# Designing a minibinder against a glutathione peroxidase

The target is a glutathione peroxidase from Pseudomonadota, possibly a single domain of it.

Target sequence: MTDTIPDRLSASPDSPYYNEELLSRGIGVRFKGEERTTVEEYCISEGWVRLAVGKTLDRRGRPMTIKVTGPVEVWIKDSEEDA

Starting minibinder sequence: SNPGEDAAKIADIRKLLANMPEIRDLFKAFLDKRGVKAAGLSLDELVALLAENESAFFNYLYDWNEAQDRS

Computed backbone of the complex, before any changes:
């Protein structure tokens, strides 16, 4: 069905894992049992997330992130069409 | 340092350390590598130390994060 959660997804337009359509529907992420709203990328099978480090930019001018491992749960929040 | 100038920076650092245990752990590792015993430091102490070492710590984070992707 069309609601399959991808194994890996990135909010960065520069990533090959970027998917604007899915991101526009809203993606919830729970990491180690806690919902996190600053997730820039996840991978379920490998068990990690990339977390934004505030508004800090790295030396290449991209948002600084850290990759941390642990159990990942993901769902599509979807603003269902009511028509 | 200038308390008035640094107030916004200190508040941002406090939020970072308070809300992200992953960053707290990495900052403590950074301190340990530099010979500073991080065990038992309060949040306020960690905030002050990060403010004093901000550039070095974020360079450490960048390198740490690059190593995660390569291995």
């Amino acid at each position: 069905m069309t609601d399959t959660i991808p194994d890996r997804l990135s909010a960065s337009p520069d990533s090959p894992y970027y998917n604007e359509e899915l991101l526009s529907r809203g993606i919830g992420v729970r990491f180690k049992g806690e919902e996190r709203t600053t997730v820039e990328e996840y991978c379920i099978s490998e068990g990690w997330v990339r977390l934004a480090v505030g508004k800090t930019l790295d030396r290449r001018g991209r948002p600084m992130t850290i990759k941390v491992t642990g159990p990942v749960e993901v769902w599509i929040k979807d603003s269902e069409e009511d028509a | 340092s200038n308390p008035g100038e640094d107030a916004a920076k200190i508040a941002d650092i406090r939020k970072l350390l308070a809300n992200m245990p992953e960053i707290r752990d990495l900052f403590k590792a950074f301190l340990d590598k530099r010979g500073v015993k991080a065990a038992g430091l309060s949040l306020d102490e960690l905030v002050a130390l990060l403010a004093e070492n901000e550039s070095a710590f974020f360079n450490y984070l960048y390198d740490w994060n690059e190593a995660q992707d390569r291995s």

However plausible they seem, all the structures and binding effects here are computed predictions, never measured.

Step 1. The binder's Ile23, in helix 2, rests against the target's Val53 and Ile66. What does I23E do relative to the parent, the best design so far, here the starting one? Prediction: The variant scores far below the parent, with no reliable bound pose. Burying a carboxylate among hydrophobic side chains probably costs too much lost hydration.

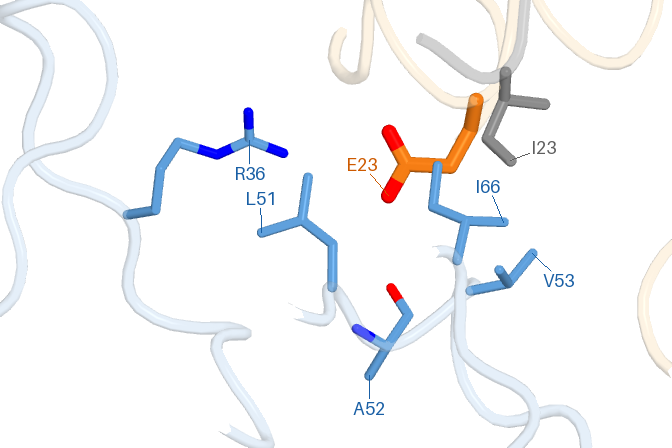
I23E near target Arg36, Leu51, Val53 and Ile66, with the old side chain gray, the new one orange and target residues blue. These views use one predicted model apiece and draw its polar contacts as dashes; a bond that most other predictions lack is treated as absent in the text.

Step 2. Gln68, in the binder's helix 3, lies along target Lys67. How does Q68M fare? Prediction: It scores level with the parent and is not kept. Methionine also lies along Lys67, and the binder's Met20 and Leu61 gain contact with target Ile66. Either side chain can apparently cover the lysine's hydrocarbon stem here.

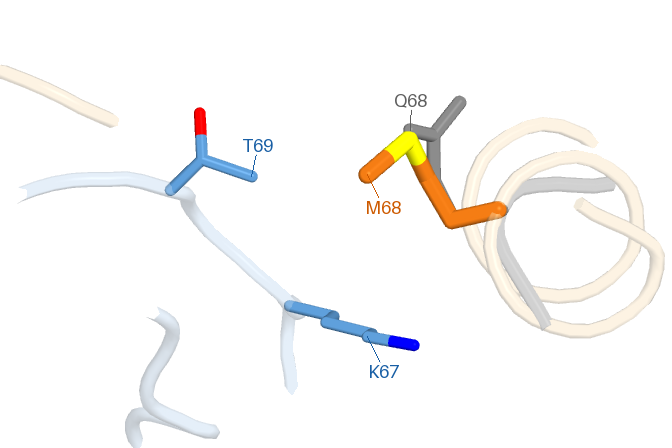
Q68M with target Lys67 and Thr69.

Step 3. The binder's Leu26, in helix 2, touches target Ile66, while Tyr62, in helix 3, meets target Asp58 and Arg59. What follows from L26M with Y62R? Prediction: The calculation has no preference, so the parent stays. Met26 preserves the Ile66 contact. Arg62 leaves Asp58 but lies against target Arg59 and Met64 and hydrogen-bonds to the backbone of target Leu57, while binder Glu66 pairs with Arg59. Gains may offset losses.

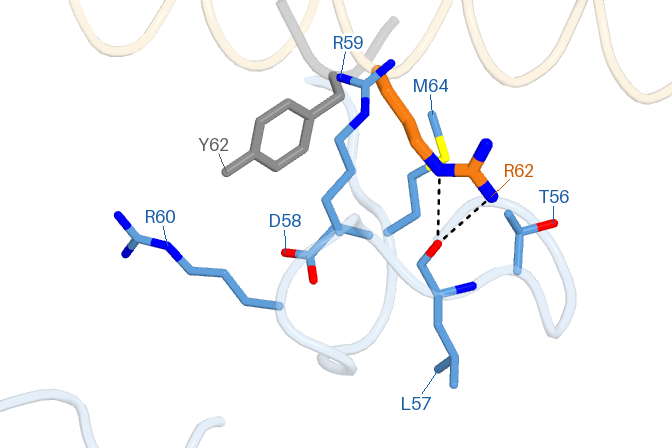
Y62R with the target's Leu57, Asp58, Arg59 and Met64.

Step 4. In binder helix 3, Phe58 covers target Thr56 and Met64, and Leu61 covers target Val53 and Met64. What is the effect of F58Y with L61S? Prediction: Binding is predicted to be much worse, and no dependable pose emerges. Serine probably leaves the hydrophobic patch uncovered, though the tyrosine's added hydroxyl could also contribute.

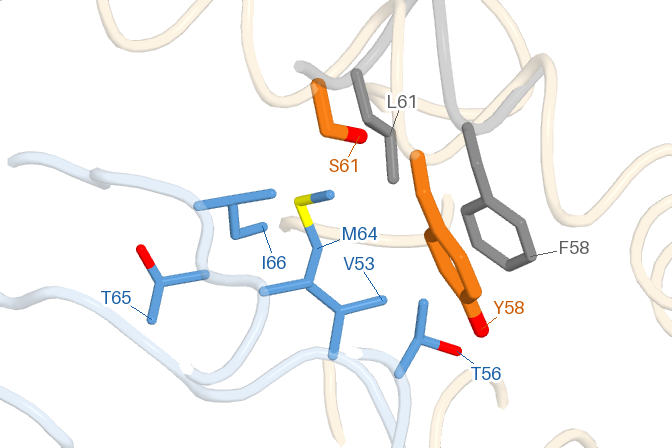
F58Y and L61S near target Val53, Thr56, Met64 and Ile66.

Step 5. Met20, in a binder loop, touches target Leu51. How does M20F do alongside F58Q, which replaces the ring over target Thr56 and Met64? Prediction: The pair comes out behind in the prediction. Phe20 reaches Val53 as well as Leu51, and Gln58 hydrogen-bonds to Arg59 and the Thr56 backbone. However, binder Glu22 loses Leu51, and Tyr62 loses Asp58 and Arg59. The new bonds may not repay the disturbed packing.

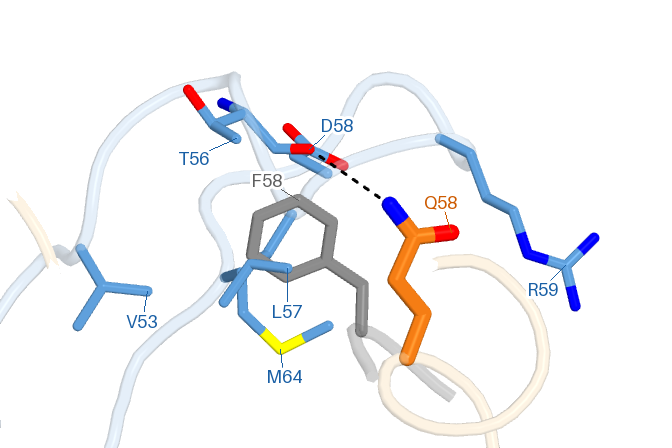
F58Q with target Thr56, Leu57, Arg59 and Met64.

Step 6. Binder Leu61 meets target Val53 and Met64, and its neighbor Tyr62 meets target Asp58 and Arg59. What about L61F with Y62F? Prediction: The variant scores about the same as the parent, which is retained. Both rings preserve the old contacts, with Phe61 adding Ile66 and Phe62 adding Met64. Position 61 seems to have room for a larger hydrophobic group, and the hydroxyl at 62 looks dispensable.

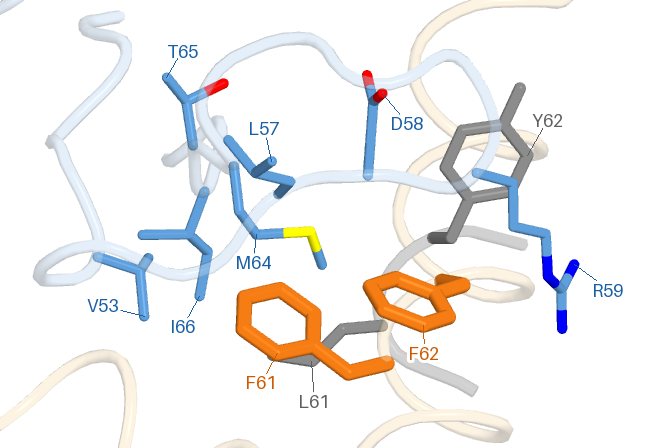
L61F and Y62F with target Val53, Asp58, Arg59, Met64 and Ile66.

Step 7. The binder's Asp63, in helix 3, forms a salt bridge with target Arg59. What happens when D63E accompanies M20F, at the Leu51 contact? Prediction: The pair is predicted to weaken binding. Glu63 keeps the bridge and Phe20 adds Val53, but binder Glu22 again loses Leu51, and Leu26 loses Ile66. The ring may crowd helix 2, although M20F is never tested alone.

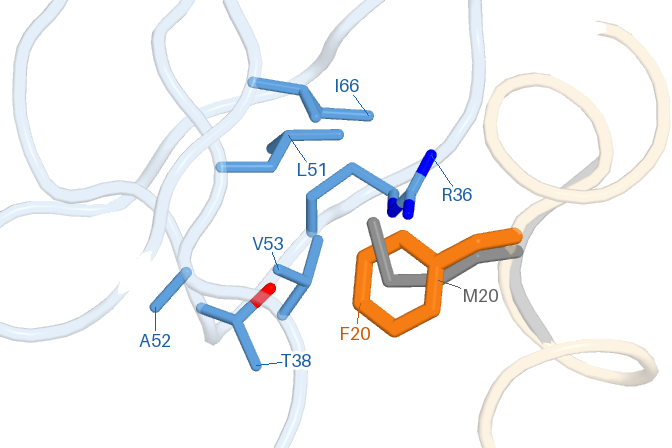
M20F with target Leu51, Ala52, Val53 and Ile66.

Step 8. Asn19, in binder helix 1, only grazes target Arg36. Does N19H matter? Prediction: Predicted binding is essentially unchanged, and the substitution is set aside. Histidine is just as peripheral, which may explain the tie, although binder Phe58 picks up target Val53.

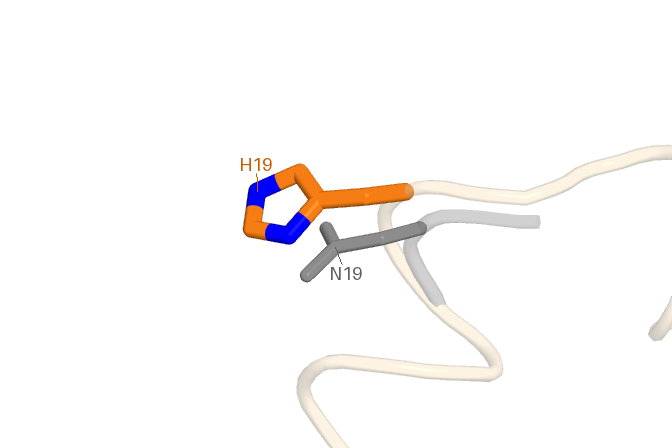
N19H, with no target residue near enough to draw.

Step 9. Leu16, in binder helix 1, sits against target Val53. How does L16I fare together with Q68M, beside target Lys67? Prediction: The pair is favored by the calculation and becomes the parent. Ile16 touches both Val53 and Gly54, and Met68 stays on Lys67. Binder Asp12 now meets target Gly54 and Lys55, hydrogen-bonding to the latter's backbone, while Leu61 loses Met64 and Trp64 loses Ile66. Since Q68M alone was neutral, isoleucine's branched shape may seat helix 1 better against this target loop, by itself or with help from Met68.

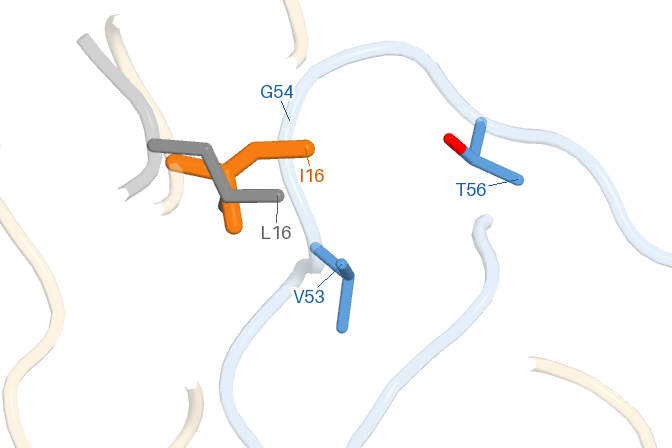
L16I with target Val53, Gly54 and Thr56.

Step 10. In this parent, binder Asn19 still only brushes target Arg36. What does N19H do now? Prediction: It scores above the parent and is carried forward. His19 remains at the margin, while binder Leu61 regains target Met64. The histidine's own contacts do not explain the gain, and comparison with step 8 suggests that its effect depends on the surrounding sequence.

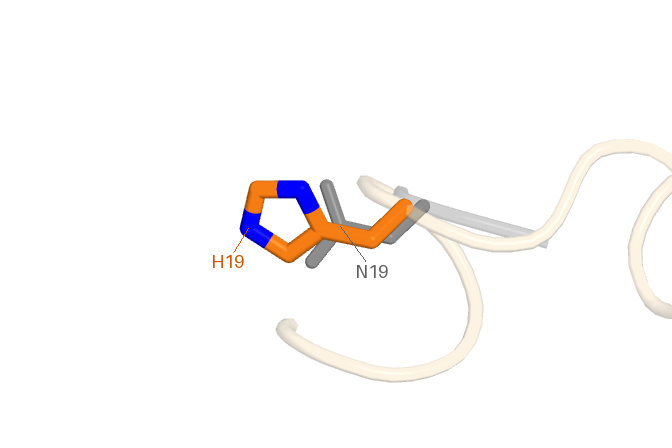
N19H, without any target residue in drawing range.

Step 11. Binder Met20 now touches target Leu51 and Ala52, and Phe58 touches target Thr56. What comes of M20Q with F58D? Prediction: The variant is predicted to bind far worse. Gln20 hydrogen-bonds to the Val53 backbone and Asp58 of the binder forms a salt bridge with target Arg59, but the old contacts vanish, and binder Asp12 shifts from Gly54 and Lys55 to Thr56. Polar bonds appear to be a poor exchange for this nonpolar packing.

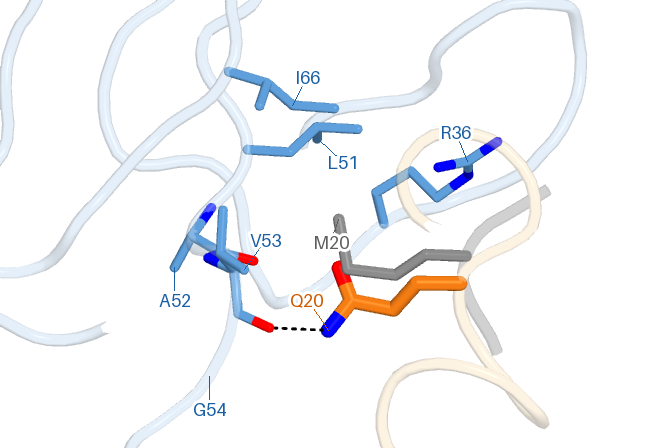
M20Q with target Leu51, Ala52, Val53 and Gly54.

Step 12. Binder Asp12, in helix 1, contacts target Gly54 and Lys55, while Glu22, in helix 2, pairs with target Arg36 and touches Val68. How do D12Q and E22D fare? Prediction: They come out far behind in the prediction. Gln12 trades the Lys55 backbone bond for one to Thr56, whereas Asp22 keeps its partners and adds Leu51. Losing the acid at 12 may be responsible, but the shorter reach at 22 cannot be excluded.

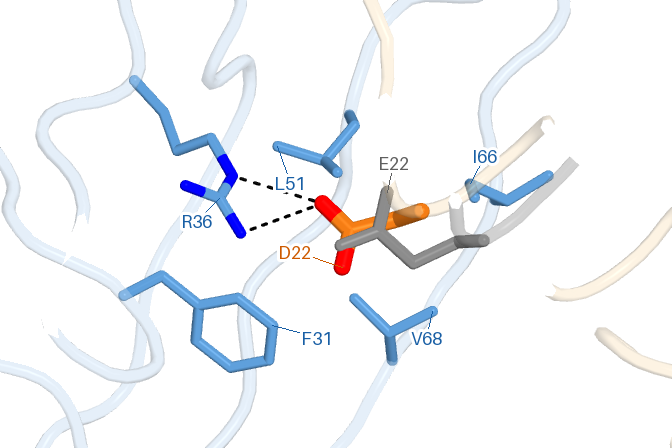
E22D with target Arg36, Leu51 and Val68.

Step 13. Binder His19 skims target Arg36, and Leu61 lies on target Met64 and Ile66. What is expected of H19Y with L61P? Prediction: The calculation strongly disfavors them and finds no trustworthy pose. Proline is the likelier cause, since it lacks the backbone NH that helix 3 needs and removes leucine's hydrophobic reach.

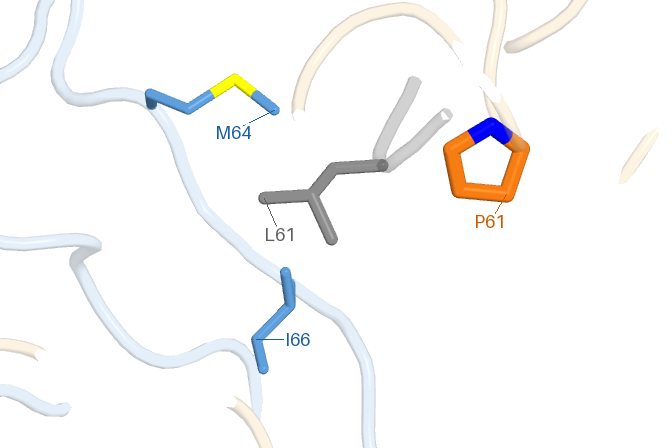
L61P laid onto the parent's pose, with target Met64 and Ile66.

Step 14. Binder Asp12 touches target Gly54 and bonds to the Lys55 backbone, while Pro21, in helix 2, has no lasting target contact. What do D12E and P21E bring? Prediction: Together they are predicted to strengthen binding, and both enter the parent. Glu12 keeps the backbone bond, and Glu21 makes no stable contact. Binder Met20 gains Val53, and Tyr62 gains Met64. A longer acid at 12 or a changed backbone at 21 might let the helices settle closer, but the two effects cannot be separated.

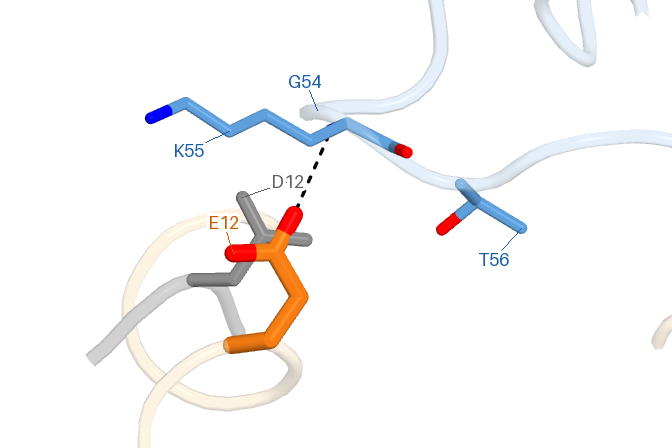
D12E with target Gly54, Lys55 and Thr56.

Step 15. Binder Glu12 bonds to the backbone of target Lys55, and Ile23 contacts target Val53 and Ile66. How does E12Q with I23L compare? Prediction: The variant scores far below the parent. Gln12 hardly reaches Lys55, and Leu23 holds Val53 but loses Ile66. Binder Met20 moves from Val53 to Ile66, while Tyr62 loses Met64 and Met68 loses Thr69. The charge at 12, the branching at 23, or both may matter.

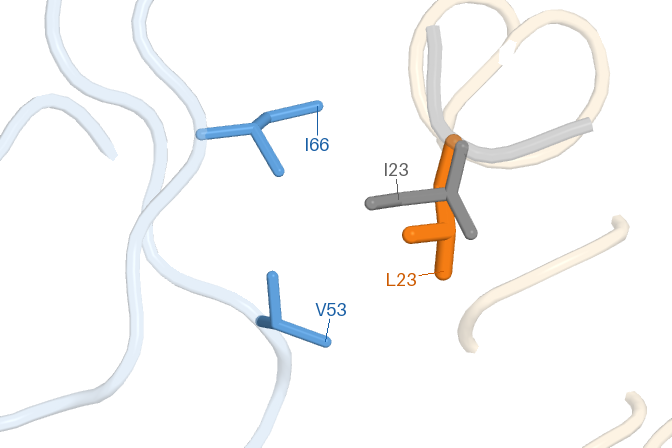
I23L with target Val53 and Ile66.

Step 16. Binder Ile16 rests on target Val53 and Gly54, and Leu61 on target Met64 and Ile66. What results from I16S with L61E? Prediction: Binding is predicted to weaken sharply, and the pose becomes uncertain. Serine is probably too small and polar to cover Val53, while glutamate would bring a charge onto a hydrophobic surface. Either could suffice.

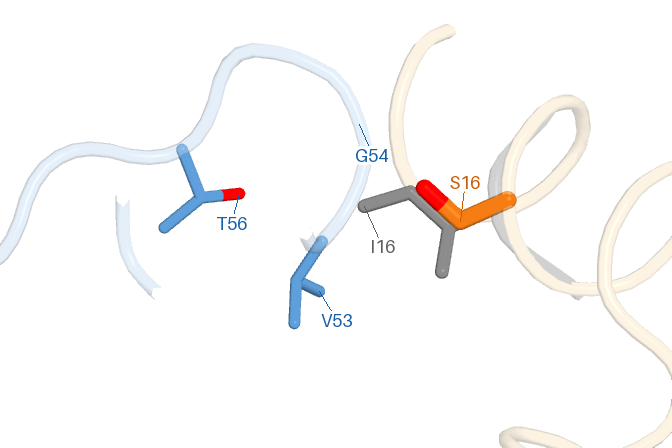
I16S laid onto the parent's pose, with target Val53, Gly54 and Thr56.

Step 17. Binder Met68 now spans target Lys67 and Thr69. What does M68Q, restoring the original residue, do? Prediction: It falls far behind in the prediction. Glutamine keeps only Lys67, binder Trp64 loses its hydrogen bond to the Lys67 backbone, and Tyr62 loses target Met64. This lone substitution shows that methionine, neutral in step 2, matters in the present design, perhaps because its flexible nonpolar chain steadies this end of helix 3.

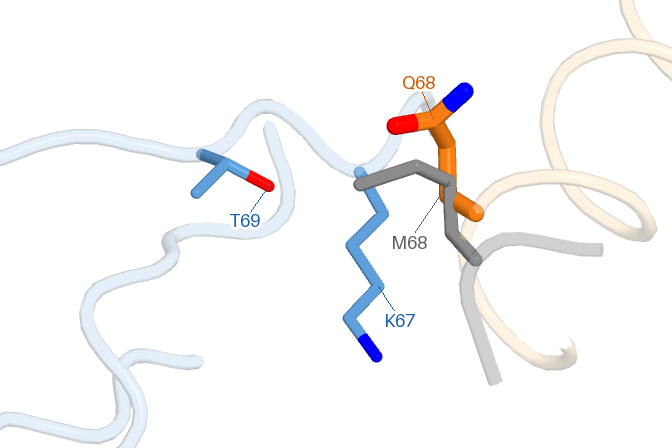
M68Q with target Lys67 and Thr69.

Step 18. Binder Leu26 touches target Ile66, and Tyr62 lies across target Asp58, Arg59 and Met64. How does L26S with Y62W fare? Prediction: The pair is predicted to bind worse. Ser26 scarcely reaches Ile66, and Trp62 exchanges Met64 for Arg60. Binder Glu22 and Phe58 pick up Ile66 and Met64 respectively, but Leu61 loses Met64 and Met68 loses Thr69. Too little bulk at 26 or too much at 62 could loosen the fit.

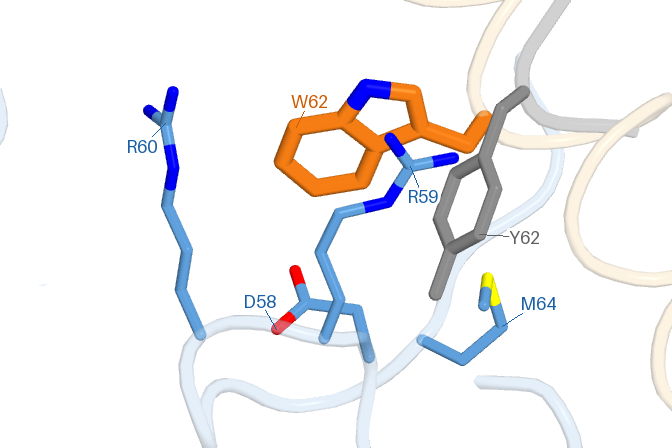
Y62W with target Asp58, Arg59, Arg60 and Met64.

Step 19. With binder Glu12 bonded to target Lys55, and Tyr62 on target Asp58, Arg59 and Met64, what do E12K and Y62L do? Prediction: They are heavily disfavored by the calculation. Lys12 has no persistent contact, and Leu62 retains only Met64. Lysine may be repelled by Lys55, and leucine probably lacks the reach to cover Asp58 and Arg59.

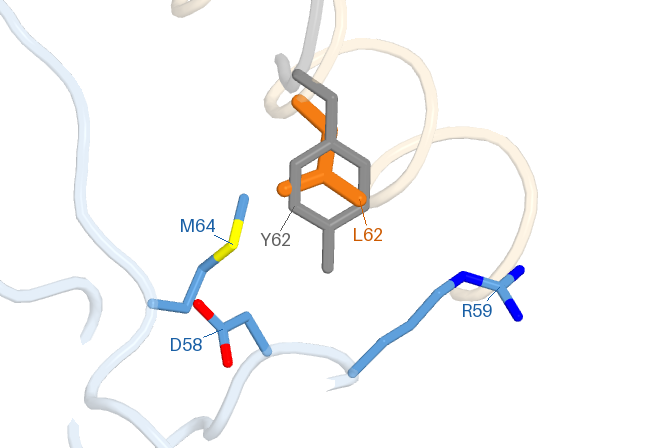
Y62L with target Asp58, Arg59 and Met64.

The best design is the one from step 14, carrying D12E, L16I, N19H, P21E and Q68M. It is predicted to bind far better than the starting design, with a confidently modelled interface.

Final minibinder sequence: SNPGEDAAKIAEIRKILAHMEEIRDLFKAFLDKRGVKAAGLSLDELVALLAENESAFFNYLYDWNEAMDRS

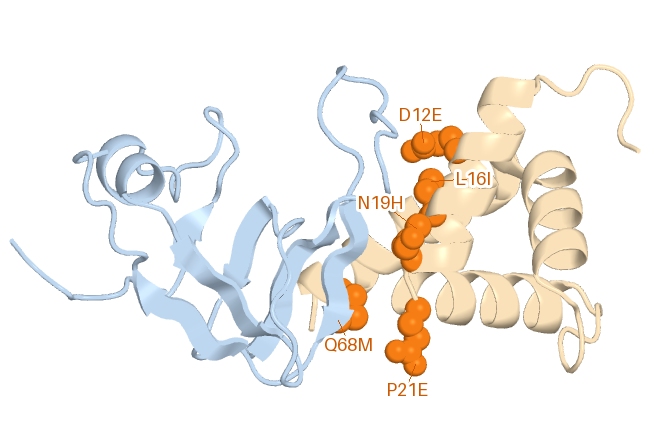
The final complex, with the target pale blue, the binder pale orange and side chains that differ from the start as orange spheres.

The predictions favor a binder that covers the target's Leu51, Val53, Met64 and Ile66 with well-fitted hydrophobic side chains: isoleucine at binder positions 16 and 23, methionine at 20, and leucine at 26 and 61. Met26 and Phe61 appear tolerated. They also favor phenylalanine at 58 against target Thr56, tyrosine at 62 across the target's Asp58 and Arg59 (with phenylalanine or arginine as apparent alternatives), and methionine at 68 over target Lys67 and Thr69.

Around this core, the favored design places acids near basic target residues: Glu12 at the Lys55 backbone, Glu22 at Arg36, and Asp69 at Arg50 and Lys67. Binder Asn59, Trp64 and Asn65 add modelled hydrogen bonds, though these residues and Asp69 are never varied. His19 helps in the prediction for reasons its contacts leave unclear, and Glu21 is not tested alone.

The calculations argue against charged or small polar residues in the hydrophobic core, proline within helix 3, a bulky ring at 20, loss of the acid at 12, and glutamine at 68 in the final design. Most of these warnings come from paired substitutions, so the clearest concern Glu23 and Gln68, each tested on its own.